Reading an antibody interface on PII protein

A glutamate sits on a helix of our target, PII protein, and both chains of an antibody Fv reach toward it. From that meeting point we follow the interface as a script introduces mutations. Every structure and every statement about binding here comes from prediction, and nothing is measured.

The target sequence is: MQEIKAYIKHHKLEAVTLALHRVQGVTGMSVAHVVGFGRSKVNTSAANPIDGAGDFVKHVKVEIVCHDQYVDEVVRVLKTVAHTGLRGDGRIFVSDVNRAIRIEDGAEDSTVV

The starting antibody is: VH: QVQLQESGPGLVKPSETLSLTCTVSGFSDDDYADHWVRQAPGKGLEWLGVIFDEGDTLYNTPFTSRLTISVDTSKNQFSLKLSSVTAADTAVYYCARLDDDNTEHWGQGTLVTVSS VL: EIVLTQSPDFQSVTPKEKVTITCRASQSVYGVLHWYQQKPDQSPKLLIKHAKTSVSGIPSRFSGSGSGTDFTLTINSLEAEDAATYYCQQDLGSRDTFGQGTKLEIK

This is the structural model for those sequences.
Amino acid sequence: MQEIKAYIKHHKLEAVTLALHRVQGVTGMSVAHVVGFGRSKVNTSAANPIDGAGDFVKHVKVEIVCHDQYVDEVVRVLKTVAHTGLRGDGRIFVSDVNRAIRIEDGAEDSTVV
Amino acid sequence: QVQLQESGPGLVKPSETLSLTCTVSGFSDDDYADHWVRQAPGKGLEWLGVIFDEGDTLYNTPFTSRLTISVDTSKNQFSLKLSSVTAADTAVYYCARLDDDNTEHWGQGTLVTVSS
Amino acid sequence: EIVLTQSPDFQSVTPKEKVTITCRASQSVYGVLHWYQQKPDQSPKLLIKHAKTSVSGIPSRFSGSGSGTDFTLTINSLEAEDAATYYCQQDLGSRDTFGQGTKLEIK
């Protein structure tokens, strides 16, 4: 079981959401609006310090937890649908989920996801 | 209500630069994408490119060497420049804004004729 | 480049008929496909976004279906005001393309 976190351009959120609803094994996703500083700013050589940063870029953070067999498809959809070819397209991180617990009933098996 | 209006010369000589401006009026969110689309007489729609609210641009592949899209946020305007025009660039040019909620706003279009 | 091919190019239709227009993408666009209506001398108007989602204010007789490479716009009971050219459009990867258009005429 793995967690997929993606930081994508905000105007790609609707397309990504609809595409992921069609992916087997995606039972839900969480979204947060964020601002960030990253590699695209470093390449301009004009990057500001974090504390004074007018260079923070709006992104949307998308979080999905799914079984291992679906991870490659979720990542492929995110890469394809969120892509513009421009700087600031964002990043995808995949990490292990050691435990998943449903708050409603305390379930801890593979049906939690 | 967001409204878009194209402006610029209706006639351009071959080999010169076609230059259009789209003026955006009314309330506009910070999250948007601004597009240029054209339509040759009697033909279909052709996407030219986009400028995002972050200032990044993306151009349709055939136009990457000739097309520039830019923004002037102080005037609520975005612009199109197409260099080295020919008669094949004769078209109605539309500007459009796609808002964060996927609402689209289109200008009425302006005809540009490329002729000697 | 993703090529969108519409069928038919032209159709003469009678009011109250069911009309079906298809769009085929040269590669999967997942569900990132949209339908536009353009009446003579007017700007394009978005009807259906993301294959199936009706835009607010669009008459319920318009519906969309499909995913991957094969998509359909359906007008369930055609009205005279629906005489227009219809385009499919994809914006996967933010490089847009339009289909060649389907012109509907009444009579």

Numbering runs sequentially along each chain, rather than by an antibody scheme. Our glutamate is target E14, met by heavy-chain N102 and light-chain K49 and H50. The heavy chain also covers target H10, H11 and the loop residue L86, while light-chain Y30 and L92 rest against target T80 and V81. Each mutant is built on, and compared with, the best design so far, which we call the reference.

We begin with heavy-chain D100S in CDR-H3, where the aspartate has no lasting contact with the target. Following D100S, the binder is predicted to bind more tightly, and it becomes the reference. The serine finds no steady partner either. Light-chain H50 gains a backbone hydrogen bond to target R22, while polar links to target K9, H10 and K12 disappear, so the contacts offer no clear explanation.

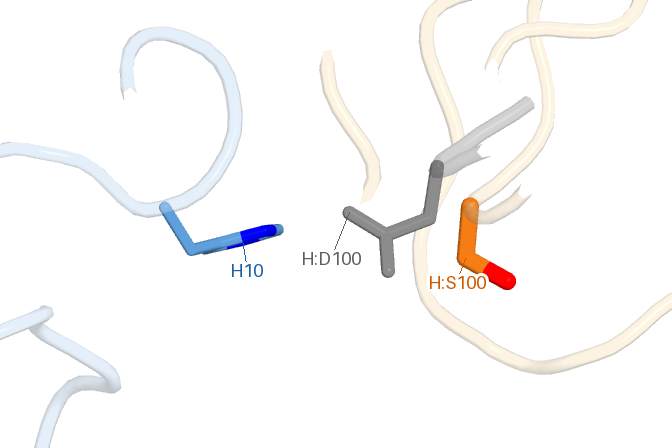
Heavy-chain D100S is shown near target H10, with the old side chain gray, the new one orange and the target residue blue. Only one of the repeated predictions is pictured each time, with dashes for its possible hydrogen bonds; the discussion ignores those that don't recur across predictions.

Now consider heavy-chain A33E/L58I with light-chain T53S. The alanine grazes target H11, the leucine rests on L86, and the threonine brushes L18. The combination tends to worsen predicted binding and is set aside. The glutamate lies against target H11, the isoleucine keeps L86, and the serine loses touch. We cannot assign the cost from this mutant alone.

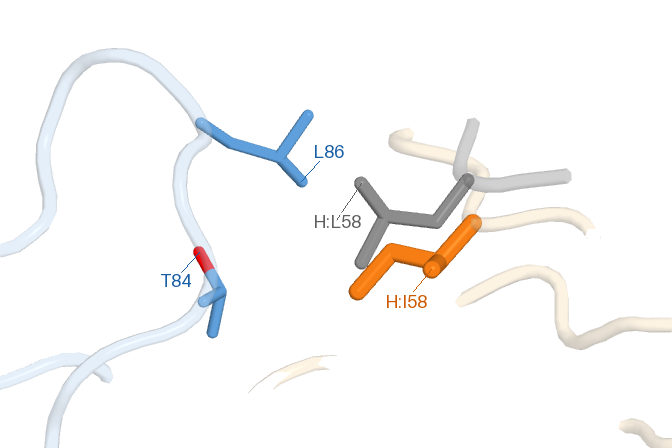
Heavy-chain L58I is shown with target T84 and L86.

Heavy-chain N102A changes the CDR-H3 asparagine that leans on target E14 and hydrogen bonds to it. The binder bearing N102A is expected to stick worse than the reference, so the asparagine stays. Alanine only skims E14, and although the links to target K9, H10 and K12 return, they apparently cannot replace an amide donating to that carboxylate.

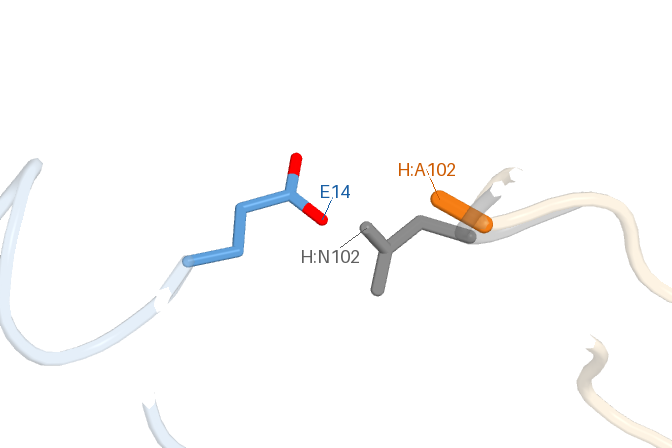
Heavy-chain N102A is shown beside target E14.

Light-chain K52A shortens a CDR-L2 lysine that has no steady partner in the reference. It renders the binder neither more nor less potent in predicted binding, and we leave it behind. The alanine has no partner either, suggesting that little depends on this side chain here.

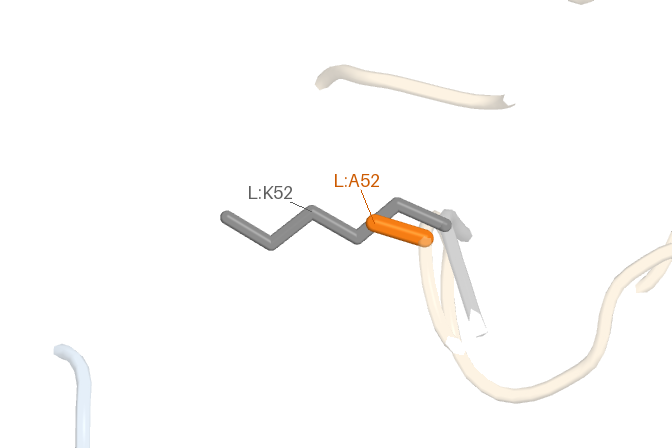
Light-chain K52A is shown, with no target residue close enough to draw.

In heavy-chain S28T/T57A/N102A, the original serine has no stable contact, the threonine grazes target L86, and the asparagine bonds to E14. Following these mutations, the modelled binder holds less tightly, and the reference stands. The first two positions gain nothing, while target E14 loses its hydrogen bonds from heavy-chain N102 and light-chain H50. Since N102A is costly alone, it is the likely cause.

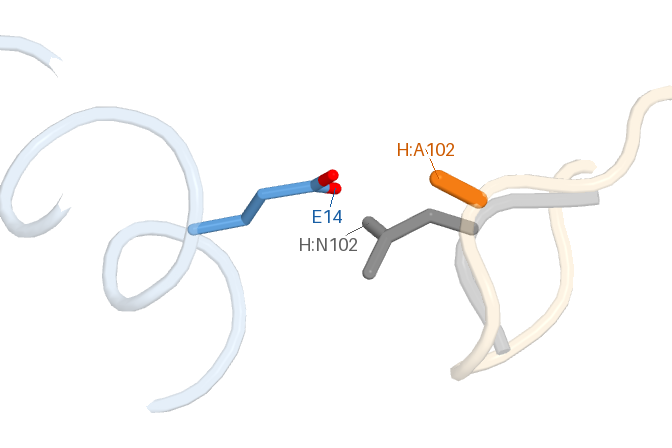
Heavy-chain N102A appears with target E14.

Consider heavy-chain A33E by itself, replacing the CDR-H1 alanine that lightly touches target H11. It tends to worsen computed binding and is not kept. The glutamate also just brushes H11, so in this pose it may give up some of its surrounding water without earning a bond in return.

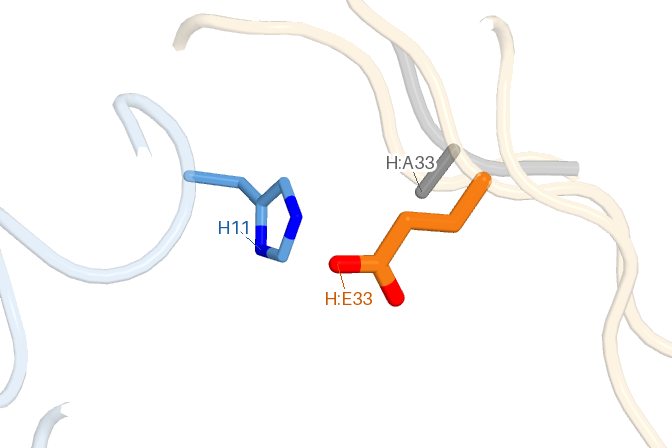
Heavy-chain A33E is shown beside target H11.

Next come heavy-chain F52S and light-chain G31M. The CDR-H2 phenylalanine lies against target H11 and L86, and the CDR-L1 glycine just reaches R22. The binder bearing both is predicted to stick better, and becomes the reference.

The serine only grazes target L86, but the methionine settles against L18 and R22, and the pose shifts. Heavy-chain D56 gains a salt bridge to target R87, heavy-chain D31 loses its bridge to K58, and heavy-chain N102 gives up its bond to E14. Methionine plausibly suits a leucine and the nonpolar stem of an arginine, while removing the ring may permit the shift. We cannot separate their contributions.

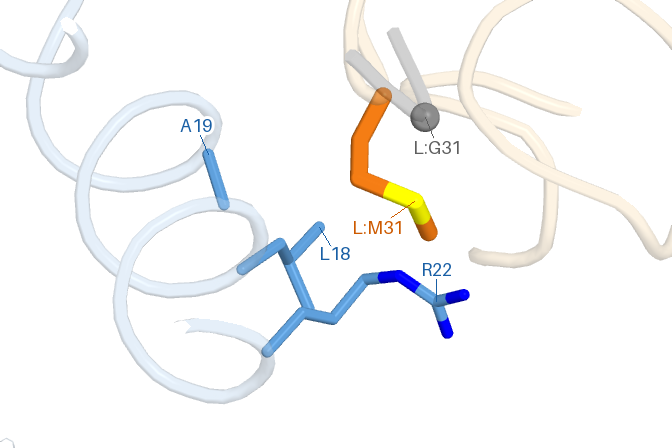
Light-chain G31M is shown with target L18, A19 and R22.

Heavy-chain N102G now joins light-chain K52S/T53S. In the shifted pose, the asparagine bonds to the backbone of target H11, the lysine brushes L18, and the threonine bonds to E14. The set renders the binder no more or less potent in predicted binding, and is not adopted. Light-chain S53 preserves the bond to E14, as a hydroxyl can. Light-chain K49 loses its salt bridge to E14, but heavy-chain E54 gains one to target R87, perhaps balancing the account.

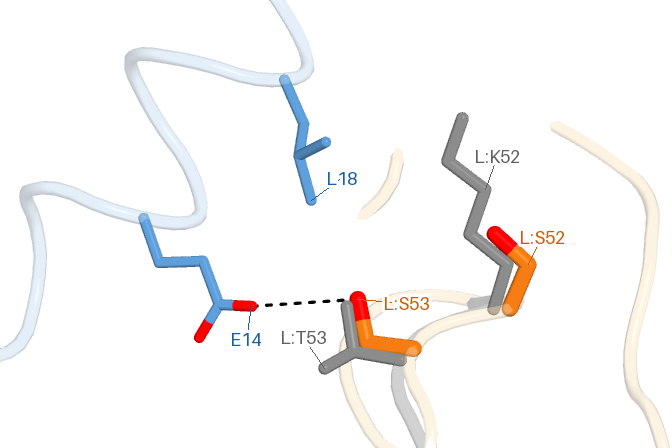
Light-chain K52S/T53S is shown with target E14 and L18.

We return to heavy-chain N102A alone, this time removing a bond to the backbone of target H11. Following it, the binder is expected to bind about as tightly as the reference, which we retain. The alanine and heavy-chain L98 both settle against H11. The asparagine probably matters less now that it no longer bonds to target E14, so a mutation's cost can depend on the pose.

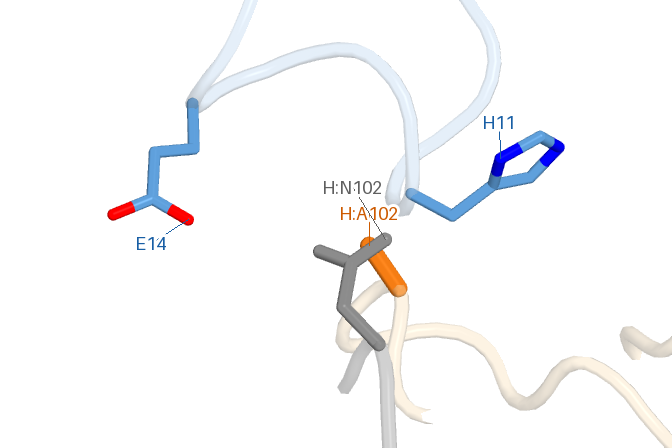
Heavy-chain N102A is shown with target H11 and E14.

Consider heavy-chain N102A with light-chain G93S, changing that same asparagine and a CDR-L3 glycine that skims target H83 and T84. The pair tends to leave predicted binding alone and is not carried forward. The alanine again rests on target H11, and the serine finds no steady partner, so its hydroxyl seems to add little.

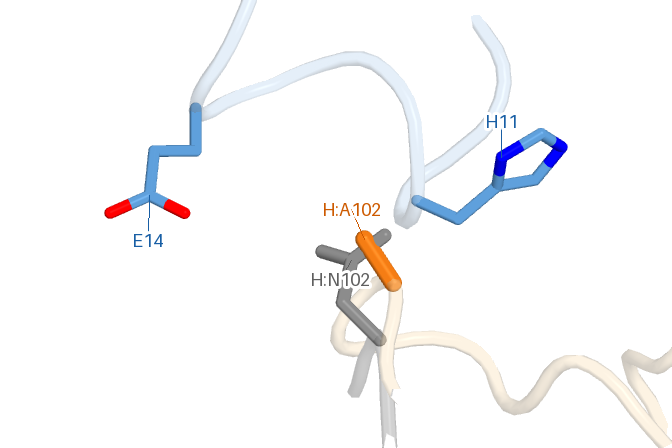
Target H11 and E14 are drawn around heavy-chain N102A.

Take heavy-chain S100T with light-chain D91R/L92H. The serine and aspartate bond through their backbones to target H10 and K12 respectively, and the leucine covers T80 and V81. The binder bearing these mutations sticks worse in the prediction, and we discard it. Both backbone bonds survive, but the histidine covers only T80. Lost nonpolar contact could be responsible, as could a positive arginine beside target K12.

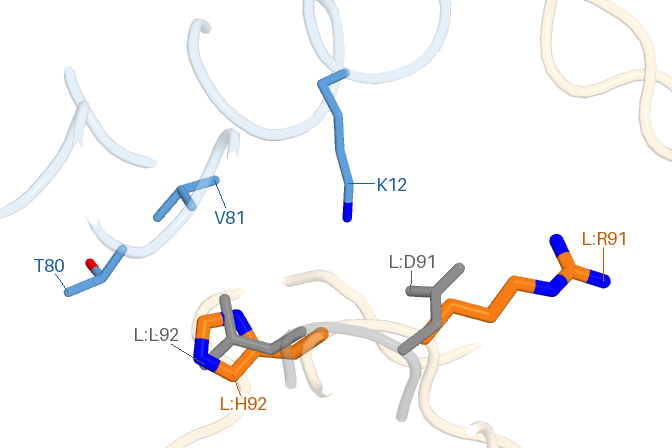
Light-chain D91R/L92H is shown with target K12, T80 and V81.

Light-chain K52E/D91E/L92F replaces the lysine grazing target L18, the aspartate bonded to K12, and the leucine on T80 and V81. It renders the modelled binder about equally potent at binding, so the reference holds. Light-chain E52 forms a salt bridge with target R22, and light-chain E91 keeps both the backbone bond and the negative charge. The phenylalanine rests only on target T80, so new polar contacts may be offsetting poorer packing.

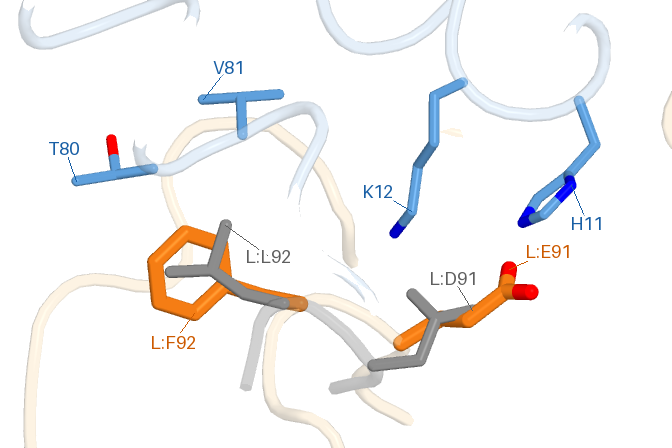
Light-chain D91E/L92F is shown with target H11, K12, T80 and V81.

Heavy-chain D56Y changes a CDR-H2 aspartate that lies against target L86 and R87, bonding to the arginine's backbone and pairing with its charge. Following D56Y, the binder is predicted to hold less tightly, and the aspartate stays. Tyrosine reaches target V42 and hydrogen bonds to R87 and the S40 backbone. In this setting, those contacts seem not to repay the lost salt bridge and L86 packing.

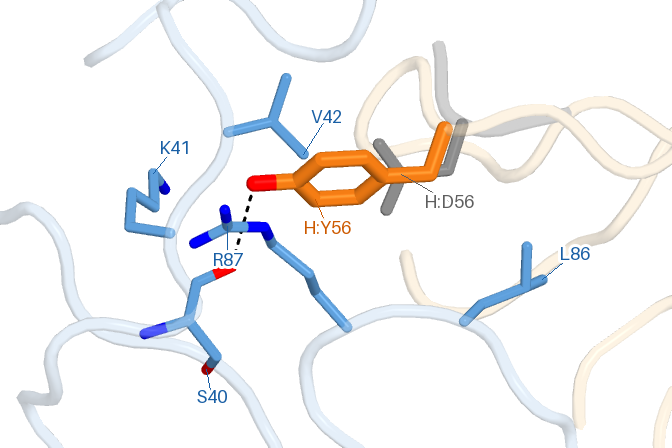
Heavy-chain D56Y is shown with target S40, K41, V42, L86 and R87.

Consider heavy-chain N102H with light-chain D91Y, where the old residues bond to the backbone of target H11 and to K12 respectively. This pair tends to worsen modelled binding and is dropped. Both bonds persist and both rings add packing, so the contacts do not readily explain it. Light-chain S67 does slip off target R22, and losing a negative charge near K12 might contribute.

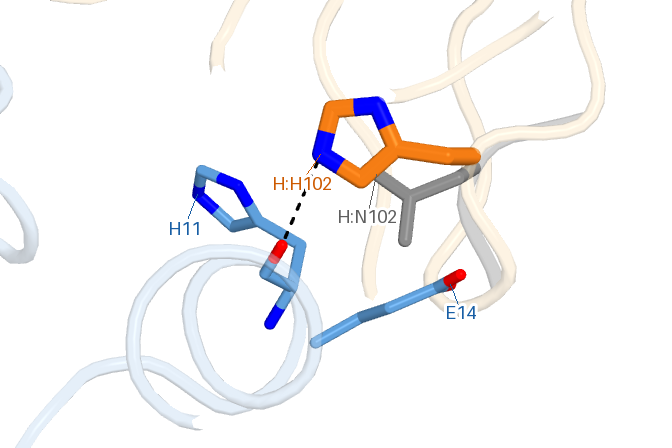
Heavy-chain N102H is shown with target H11 and E14.

Now we combine heavy-chain A33E/T57A with light-chain D96W. Neither the alanine nor the CDR-L3 aspartate has a steady contact, and the threonine brushes target L86. The binder bearing this set is predicted to stick better, and becomes the reference.

The glutamate now hydrogen bonds to target H11 and lies against H11 and L86. The new alanine still only brushes L86 and the tryptophan has no steady partner, though nearby light-chain G93 and S94 gain contacts with target H83 and T84. Perhaps the shifted pose, or room left by heavy-chain F52S, lets a previously costly glutamate find its bond. With three mutations together, that remains an inference.

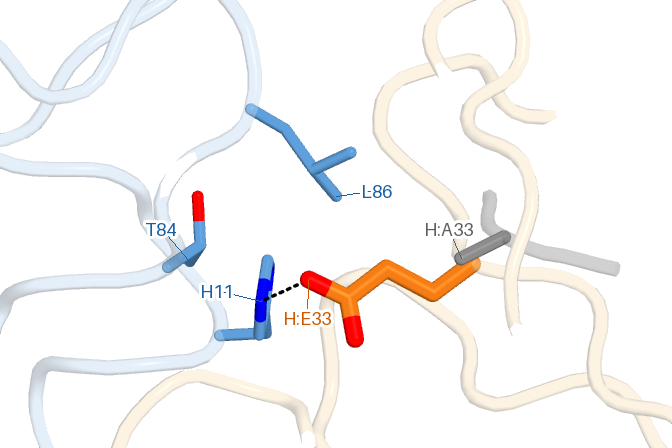
Heavy-chain A33E is shown with target H11, T84 and L86.

Heavy-chain D56Y/A57I replaces the aspartate paired with target R87 and the alanine skimming L86. It renders the binder neither stronger nor weaker in computed binding, and is not kept. The tyrosine lacks the salt bridge but this time rests on both L86 and R87, while the isoleucine adds little. That retained packing, and a new bridge from heavy-chain D29 to target K58, may compensate.

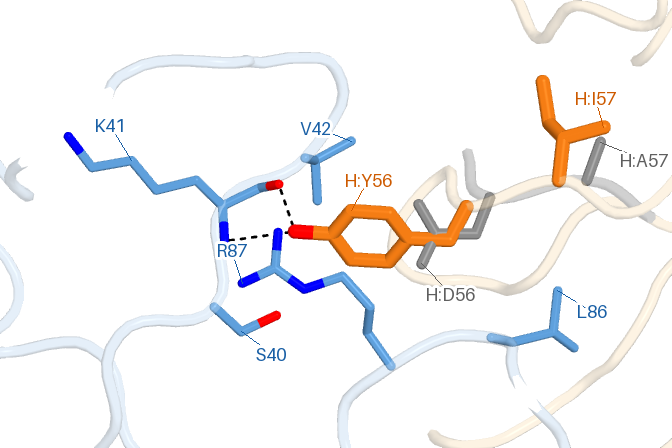
Heavy-chain D56Y/A57I is shown with target S40, K41, V42, L86 and R87.

Heavy-chain D31L comes with light-chain L92S/S94N. The aspartate grazes target K9, H10 and H11, the leucine covers T80 and V81, and the serine rests on T84. Following these mutations, the binder is expected to bind far less tightly, and the reference stands. The new leucine reaches target K58 and the asparagine keeps T84, but light-chain S92 loses contact. Hydrogen bonds from light-chain Y30 to target R76 and light-chain G93 to target H83 also vanish. Uncovering the helix is a plausible cause, though it is not isolated.

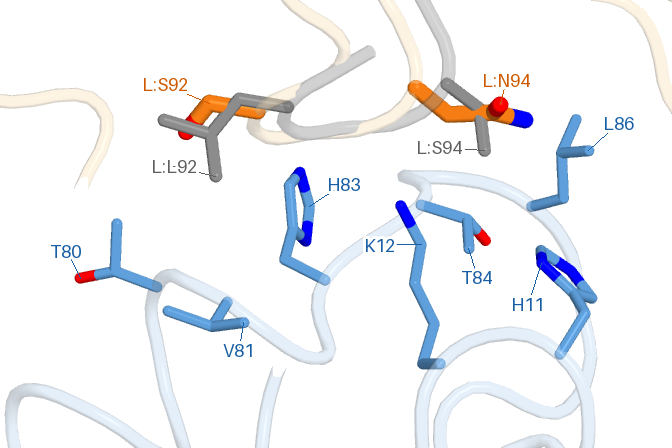
Light-chain L92S/S94N is shown with target residues including T80, V81, H83 and T84.

Consider heavy-chain L58I/N102A, where the leucine lies on target G85 and L86 and the asparagine now only brushes H11 and E14. It tends to leave predicted binding alone, and we keep the reference. Isoleucine covers the same loop residues and alanine settles on target H11, so both appear adequate substitutes.

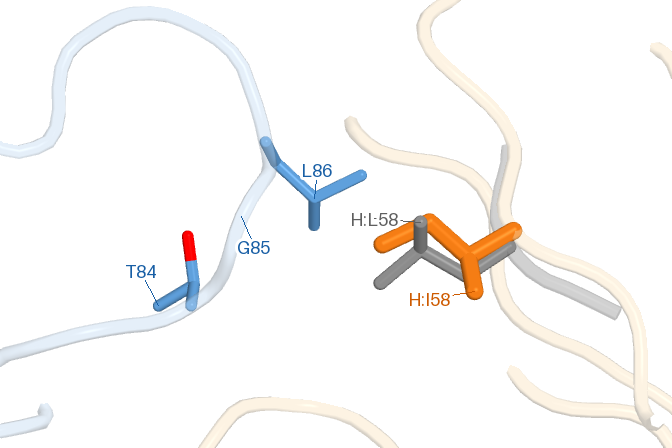
Heavy-chain L58I is shown with target T84, G85 and L86.

The best design overall therefore carries heavy-chain A33E/F52S/T57A/D100S and light-chain G31M/D96W. Its predicted binding is far better than that of the start, and its interface is modelled with confidence.

Its sequence is: VH: QVQLQESGPGLVKPSETLSLTCTVSGFSDDDYEDHWVRQAPGKGLEWLGVISDEGDALYNTPFTSRLTISVDTSKNQFSLKLSSVTAADTAVYYCARLDSDNTEHWGQGTLVTVSS VL: EIVLTQSPDFQSVTPKEKVTITCRASQSVYMVLHWYQQKPDQSPKLLIKHAKTSVSGIPSRFSGSGSGTDFTLTINSLEAEDAATYYCQQDLGSRWTFGQGTKLEIK

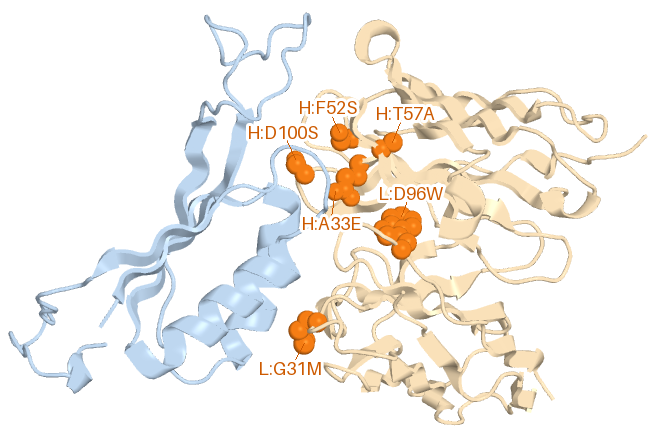
The whole final complex is shown with the target pale blue, the binder pale orange and the side chains that differ from the start as orange spheres.

So what does this target want? On its helices, the predictions favor nonpolar cover: light-chain Y30 and L92 over target T80 and V81, and light-chain M31 against target L18 and R22. Around target E14 they favor hydrogen-bond donors and a positive charge, supplied by light-chain H50, T53 and K49. Along the target's loop, they favor an aliphatic side chain at heavy-chain 58 over G85 and L86, an aspartate at heavy-chain 56 for R87, and a backbone bond from light-chain G93 to H83. A glutamate at heavy-chain 33 appears in an improved design only where it hydrogen bonds to target H11.

The predictions argue against removing a donor from target E14 without compensation, and tyrosine at heavy-chain 56 at best breaks even. More tentatively, because these come in combinations, they disfavor serine or histidine at light-chain 92, and arginine or tyrosine in place of the acid at light-chain 91, beside target K12. Each preference belongs to a pose, so when the pose moves, an earlier mutation deserves another look.